Side chains at an antibody interface with a small fungal protein

A phenylalanine sits in a loop beside the strands of our target, a small secreted protein from Hypocreales. The binder is an antibody Fv. Every structure and outcome here is a computed prediction, untested by experiment.

The target sequence: MQFSKILFALAATASAAPLAAREPDWIIQGLSRTCDAQDTSCTWNFSINDQQSEPTGCVYEVHAAGGQPASRSNGGPVTCGPYTVTSGWSGQFGEGAGFTTFAVHDYARNEIGYPAFTDSEVAAGNVPDKAFHVEKTN

The starting design: VH: QITLKESGPTLVKPTQTLTLTCTFSGFSLDAAGTLVSWIRQPPGKALEWLASIGFYDLKANNPSLKSRLTVTKDTSKNQVVLTMTNMDPVDTATYYCARSLHLVLIPTGLDVWGQGTLVTVSS VL: DIQMTQSPSSLSTSVGDRVTITCRASQGISNDLAWYQQKPGKAPKLLIYAASRLQSGVASRFSGSGSGTDFTFTISSLQPEDVATYFCQQYTRAPWTFGQGTKLEIK

Modelled complex:
Amino acid sequence: MQFSKILFALAATASAAPLAAREPDWIIQGLSRTCDAQDTSCTWNFSINDQQSEPTGCVYEVHAAGGQPASRSNGGPVTCGPYTVTSGWSGQFGEGAGFTTFAVHDYARNEIGYPAFTDSEVAAGNVPDKAFHVEKTN
Amino acid sequence: QITLKESGPTLVKPTQTLTLTCTFSGFSLDAAGTLVSWIRQPPGKALEWLASIGFYDLKANNPSLKSRLTVTKDTSKNQVVLTMTNMDPVDTATYYCARSLHLVLIPTGLDVWGQGTLVTVSS
Amino acid sequence: DIQMTQSPSSLSTSVGDRVTITCRASQGISNDLAWYQQKPGKAPKLLIYAASRLQSGVASRFSGSGSGTDFTFTISSLQPEDVATYFCQQYTRAPWTFGQGTKLEIK
């Protein structure tokens, strides 16, 4: 999988422009992850709500790879309606502070967002809906 | 343009609590993958990571200083606050805040730094 | 904790020379390594991240390579403005740690 690094420079040229300079938030709804007992496969399940249309369902599997269990492995790309979704796990804050970041990209609109969830949030279940910032890719 | 600036006292007495504020512009801490970190550098010595705080409730403290450090954020003011208790002369250092991005699979290093503020701890 | 050891601790060489600085991690860090330049009285400046990726706006004479535990930073042709101290840093897991630095001077 090749993932282009996108460095978003939100250039704050001094402007009294209206709030329309920011894209509306999107919302991850109903996020859950279910892993098998050996942690060789995990399934992500959620919906993406751009607040302009009906939420888009997204379901995909992540498999253990590179000596890491599935719950600590990267996933995607997967197509969920207009979105291309990938996910990556990170342990950079230390053991017990793991988290997964998603890239949710709508290529037709040139918009992308990076919602993220901690291992603790996912394990607790009933993950609250989470709004996330969306940026232009062009 | 992305900027960060450290503010707070430059002289602190031993045992007192240091409070530093990082005020930033050109980005939001609510933006996915965004972290702000506190780094210090004693004169002539190596950099030491102190704490990070980011999008959501993601945060971590250096365990060697964990009981002494608190990091908080006020996203509406574009501020991150570091509190460090029981200051000692060995804590004399330049304190920086810096940003990093943790995009999926390819996190950056600390790509934008504040100018730093020297904090001297002496009687 | 992951210790980062740089070599050499200081280096004096001529304008136009190739400069090589190494950094060793005490444990595997994949490619989660950054290189910084710091001039006296200034904050560090990010040059390289992810071991080999050049930060935007940084001159192409700077490069990095390596993965796992052994990393190399190179200046292909030293310029006068490159006089500084250079640091590596791992960010694979907390506590994030820096090398002790390499002071680079011109003969």
């Amino acid at each position: 999988m090749q993932f282009s690094k996108i460095l978003f420079a939100l250039a704050a040229t001094a402007s009294a422009a209206p709030l329309a300079a920011r894209e509306p938030d999107w919302i991850i709804q109903g996020l859950s992850r279910t892993c098998d007992a050996q942690d060789t496969s995990c399934t992500w399940n959620f919906s993406i709500n751009d607040q302009q249309s009906e939420p888009t369902g997204c379901v995909y599997e992540v498999h253990a790879a590179g000596g890491q269990p599935a719950s600590r492995s990267n996933g995607g790309p997967v197509t969920c309606g207009p979105y291309t979704v990938t996910s990556g796990w990170s342990g950079q804050f230390g053991e017990g502070a793991g988290f997964t970041t998603f890239a949710v990209h709508d290529y037709a609109r040139n918009e992308i967002g990076y919602p993220a969830f901690t291992d603790s949030e996912v394990a607790a279940g009933n993950v609250p809906d989470k709004a996330f910032h969306v940026e232009k890719t062009n | 343009q992305i900027t960060l600036k450290e503010s707070g006292p430059t002289l602190v007495k031993p045992t007192q609590t240091l409070t530093l504020t990082c005020t930033f512009s050109g980005f939001s801490l609510d933006a996915a993958g965004t972290l702000v970190s506190w780094i210090r550098q004693p004169p002539g010595k190596a950099l030491e990571w102190l704490a990070s705080i980011g999008f959501y409730d993601l945060k971590a403290n250096n365990p060697s200083l964990k009981s002494r450090l608190t990091v908080t954020k006020d996203t509406s003011k574009n501020q991150v606050v570091l509190t460090m208790t029981n200051m000692d002369p060995v804590d004399t250092a330049t304190y920086y805040c810096a940003r990093s991005l943790h995009l999926v699979l390819i996190p950056t290093g600390l790509d934008v730094w504040g100018q730093g503020t020297l904090v001297t701890v002496s009687s | 904790d992951i210790q980062m050891t740089q070599s050499p601790s200081s280096l004096s060489t001529s304008v136009g020379d190739r400069v090589t600085i190494t950094c060793r991690a005490s444990q595997g860090i994949s490619n989660d390594l950054a290189w910084y330049q710091q001039k006296p009285g200034k904050a560090p400046k990010l040059l390289i991240y992810a071991a080999s990726r050049l930060q935007s706006g940084v001159a192409s004479r700077f490069s990095g390579s390596g993965s796992g535990t052994d990393f190399t930073f190179t200046i292909s042709s030293l310029q006068p403005e490159d006089v500084a101290t250079y640091f590596c840093q791992q960010y694979t897991r907390a506590p994030w740690t820096f090398g002790q630095g390499t002071k680079l001077e011109i003969k």

Numbering runs sequentially along each chain, without an antibody scheme. Binder residues are marked heavy or light, and all others belong to the target. Each candidate is compared with the working design, the best so far. At first that is the starting design, which has no reliable modelled placement on the target.

Is heavy A60Y likely to gain or lose affinity? It is predicted to lose affinity. A methyl group in CDR-H2 becomes a bulky phenol, but neither version docks convincingly, so contacts cannot explain the loss. The alanine stays.

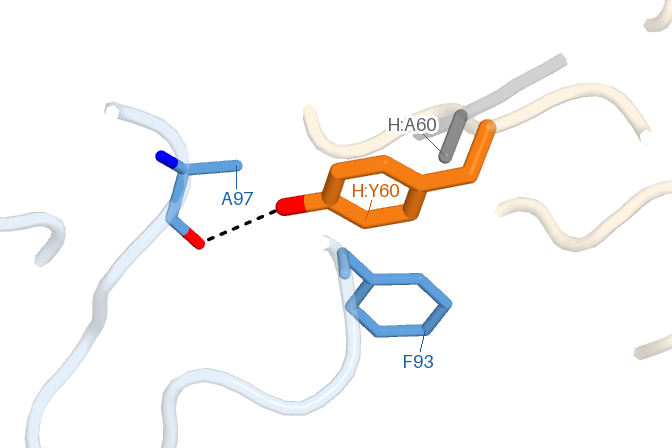
Heavy A60Y, with the old side chain in gray, the new one in orange, and target F93 and A97 in blue. Here and below, any dashes link polar atoms that lie close in one sampled model; the discussion ignores those that don't recur across predictions.

With heavy L103M, would the complex be more or less stable? About equally stable, by prediction. This CDR-H3 position trades a branched hydrophobic side chain for a more flexible one, and the placement remains uncertain. We keep the leucine.

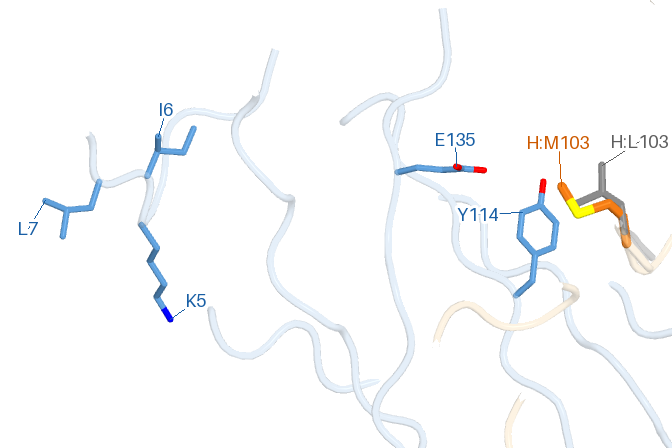
Heavy L103M with target K5, I6, L7, Y114 and E135.

How would you characterise the binding of heavy Y56D/V104G? Predicted binding is greatly improved. The antibody now has a defined placement, where heavy G104 in CDR-H3 grazes Y114 and heavy D56 in CDR-H2 lies near the like charge of E121. Neither contact explains such a gain. Removing bulk may let the loops settle, or glycine may allow a backbone shape that valine resists, but we cannot credit either mutation alone. Both enter the working design.

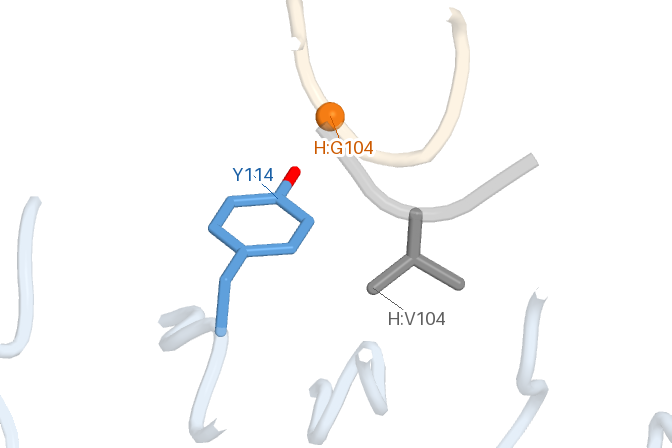
Heavy V104G beside target Y114, with the old binder laid onto the new pose.

Might heavy F55L/L58N be expected to bind more poorly? Yes, far poorer binding is expected. In the working design, heavy F55 rests against F99, A116 and T118, while heavy L58 meets F93, A97, F99 and T118. Losing a ring and adding a polar amide plausibly spoils the fit of CDR-H2 to this largely nonpolar patch. The candidate cannot be placed reliably, and we set it aside.

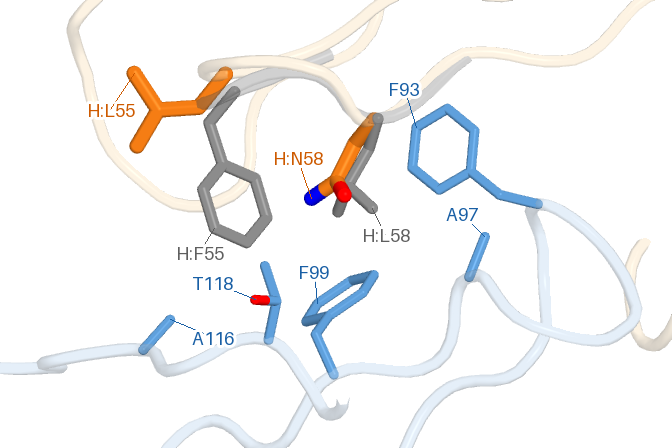
Heavy F55L/L58N laid onto the earlier pose, with target F93, A97, F99, A116 and T118.

Should affinity rise or fall with heavy G33E/L58M? It is predicted to fall sharply. Heavy G33 in CDR-H1 has no consistent target contact, and glutamate there only brushes Y114. Methionine keeps the leucine's contacts with F93, A97 and T118 but loses F99. A salt bridge appears between heavy D56 and K130 without rescuing the candidate. The cost could lie in the missing F99 contact or in replacing a flexible glycine, and neither mutation is kept.

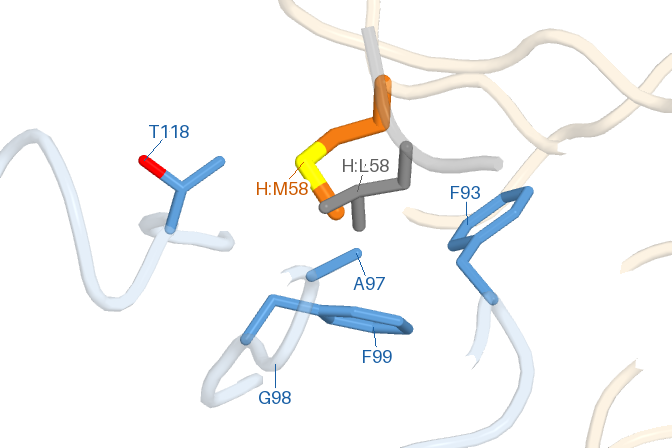
Heavy L58M among target F93, A97, G98, F99 and T118.

If light T92H goes in, does the complex become more or less stable? Its computed stability is about the same. Threonine and histidine both skim G91 and Q92, suggesting that this CDR-L3 side chain contributes little. The working design stands.

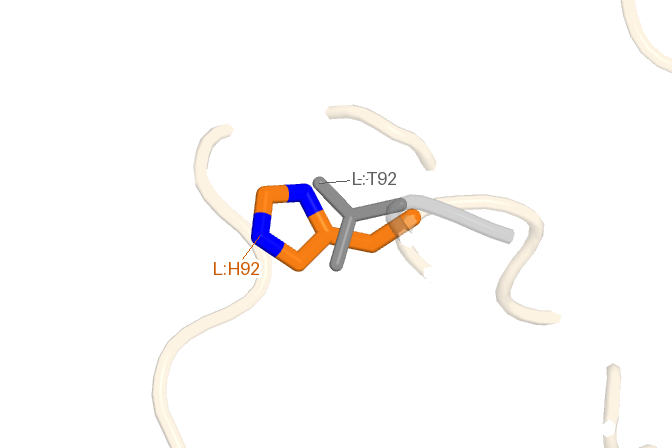
Light T92H, with no target residue close enough to be drawn.

What binding outcome would you assign to heavy A32R/S52Y? Modelled binding is severely impaired. Heavy A32 in CDR-H1 lies against A116, and heavy S52 in CDR-H2 against F93, our loop phenylalanine. With both enlarged, no dependable placement remains. Crowding is a reasonable inference, though either mutation could be responsible. We retain the small residues.

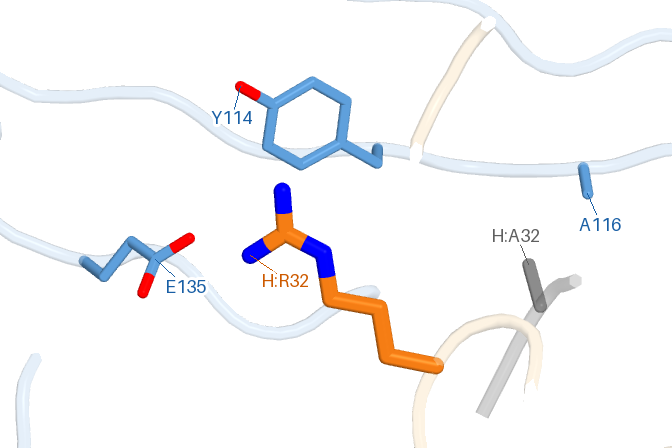
Heavy A32R laid onto the earlier pose, with target Y114, A116 and E135.

Would you expect heavy F55Y/light R93N to bind more poorly? Yes, much more poorly, according to the prediction. Tyrosine adds a hydroxyl to the ring that meets F99, A116 and T118, and burying a hydroxyl without a partner is costly. Asparagine removes a positive charge from CDR-L3, where light R93 only grazes G91 and Q92. The docking becomes uncertain, and we cannot separate the two effects. Both mutations are dropped.

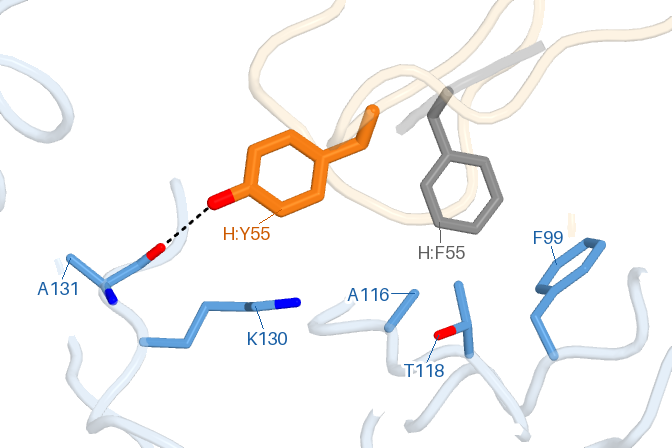
Heavy F55Y with target F99, A116, T118, K130 and A131.

Is heavy L58V/light T92N likely to gain affinity or lose it? A large loss is predicted. The candidate has no settled placement and is not kept. Valine is hydrophobic but shorter than leucine, and may fail to span F93, A97, F99 and T118. Light T92 makes only glancing contact and tolerates histidine, so suspicion falls on the valine, although the asparagine is not cleared.

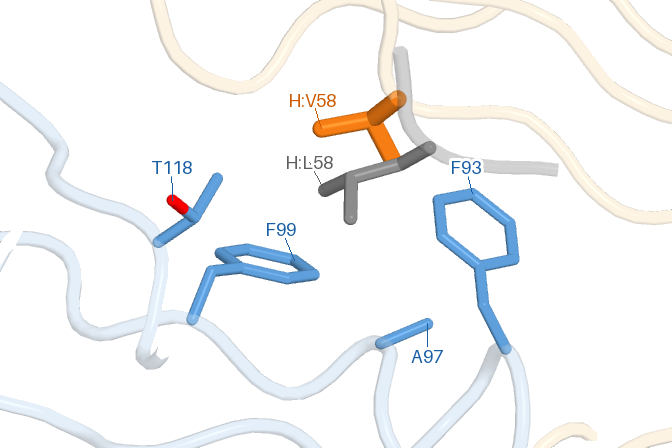
Heavy L58V with target F93, A97, F99 and T118.

Would heavy A60Y/light A94T make the complex more or less stable? Far less stable, as modelled. In the working design, heavy A60 touches F93, and the backbone of light A94 in CDR-L3 hydrogen bonds to the backbone of Q92. Larger side chains may push this target loop away, though the candidate docks too uncertainly to show it. Heavy A60Y also fares worse alone in the starting design, which makes it a suspect here. Both alanines stay.

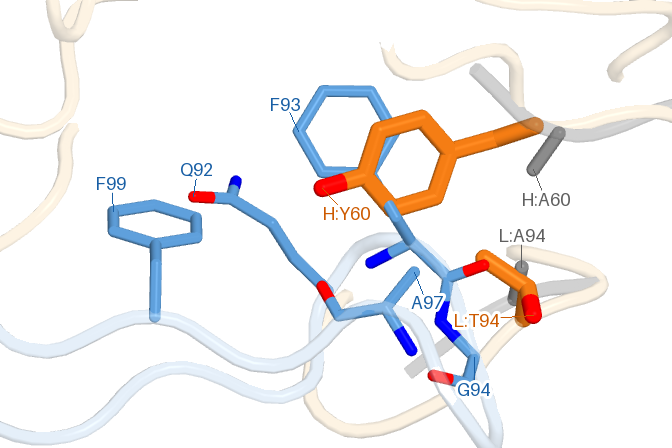
Heavy A60Y/light A94T laid onto the earlier pose, with target Q92, F93, G94, A97 and F99.

How would you describe binding with heavy F55L alone? It is predicted to be greatly impaired. Leucine still reaches A116 but loses F99 and T118. A salt bridge from heavy D56 to K130 and a backbone hydrogen bond from heavy G104 to G88 appear, yet do not compensate. With the mutation isolated, we can infer that hydrophobicity is not enough and that the ring's reach or flat face matters. Phenylalanine remains.

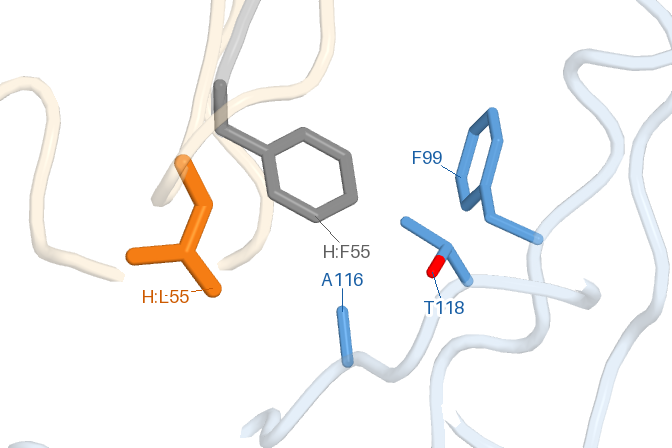
Heavy F55L beside target F99, A116 and T118.

Might heavy L58R/light W96F weaken binding? Yes, far weaker binding is expected. Arginine retains F93, A97 and T118 but, like methionine, loses F99, and it brings charge to a mostly nonpolar patch. In CDR-L3, phenylalanine still lies against Q92 but cannot donate the tryptophan's hydrogen bond to that residue's backbone. Either loss could matter, and we take neither mutation.

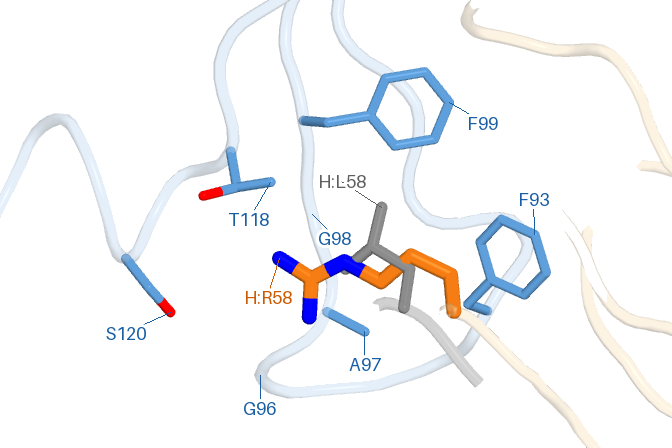
Heavy L58R with target residues including F93, A97, F99 and T118.

Does heavy P107F stand to gain or lose affinity? It is predicted to gain. The proline in CDR-H3 makes no lasting target contact, whereas phenylalanine rests against Q92, and light W96 now meets F93. The ring probably helps enclose this target loop, though freeing the backbone from proline may also contribute. The mutation joins the working design.

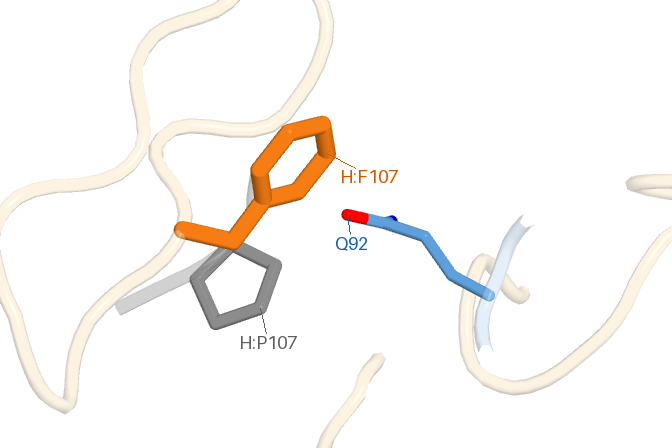
Heavy P107F beside target Q92.

With heavy L35A/L105F, would the complex be more or less stable? More stable, by prediction. In CDR-H1, heavy L35 presses against F93, while alanine only brushes Q92 and F93. In CDR-H3, phenylalanine meets N74 and T86, as leucine does. The antibody shifts, and heavy H102 gains contact with G88 and S90 and a backbone hydrogen bond with T101. Meanwhile heavy A32 loses P115, and heavy F55 loses F117 and T118. Better seating of CDR-H3 on the strands may outweigh those losses, but the credit belongs to the pair. Both are carried forward.

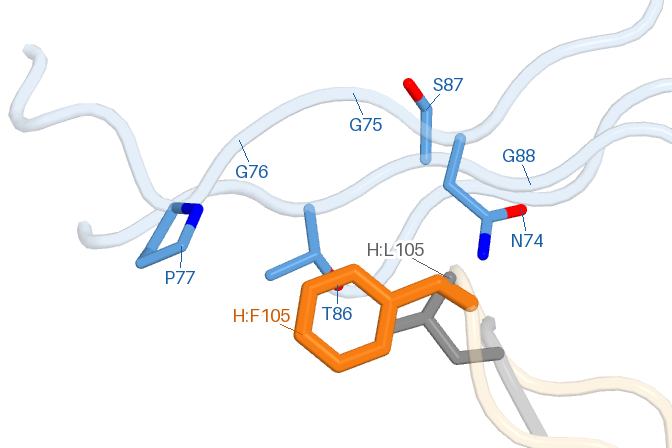
Heavy L105F with target residues including N74, P77, T86 and G88.

The best design overall carries heavy L35A/Y56D/V104G/L105F/P107F. Its interface is modelled with confidence, and it is predicted to bind far better than the start.

Its sequence: VH: QITLKESGPTLVKPTQTLTLTCTFSGFSLDAAGTAVSWIRQPPGKALEWLASIGFDDLKANNPSLKSRLTVTKDTSKNQVVLTMTNMDPVDTATYYCARSLHLGFIFTGLDVWGQGTLVTVSS VL: DIQMTQSPSSLSTSVGDRVTITCRASQGISNDLAWYQQKPGKAPKLLIYAASRLQSGVASRFSGSGSGTDFTFTISSLQPEDVATYFCQQYTRAPWTFGQGTKLEIK

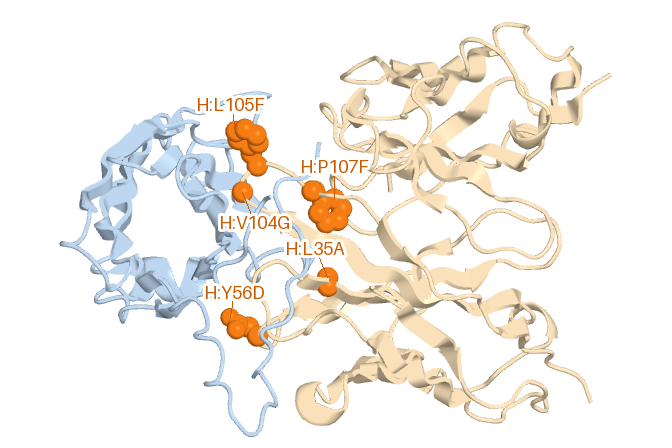
The whole final complex, with the target pale blue, the binder pale orange, and side chains that differ from the start as orange spheres.

What, then, does this target want? The predictions favor closely fitted nonpolar side chains over F93, F99 and A116, with phenylalanine at heavy 55 and, less directly shown, leucine at heavy 58. Small residues at heavy 32, 52 and 60 appear to leave the necessary room. Near Q92, they favor phenylalanine over proline at heavy 107, and the best design keeps tryptophan at light 96.

Along the strands, the favored design hydrogen bonds through heavy H102 to T101 and through the backbone of heavy G104 to G88 and T101. Hydrophobic neighbours surround them, with heavy L103 on Y114, heavy F105 on N74 and T86, and heavy I106 on F3. The predictions argue against crowding F93, giving up contact with F99, or counting on a salt bridge to make up for lost packing.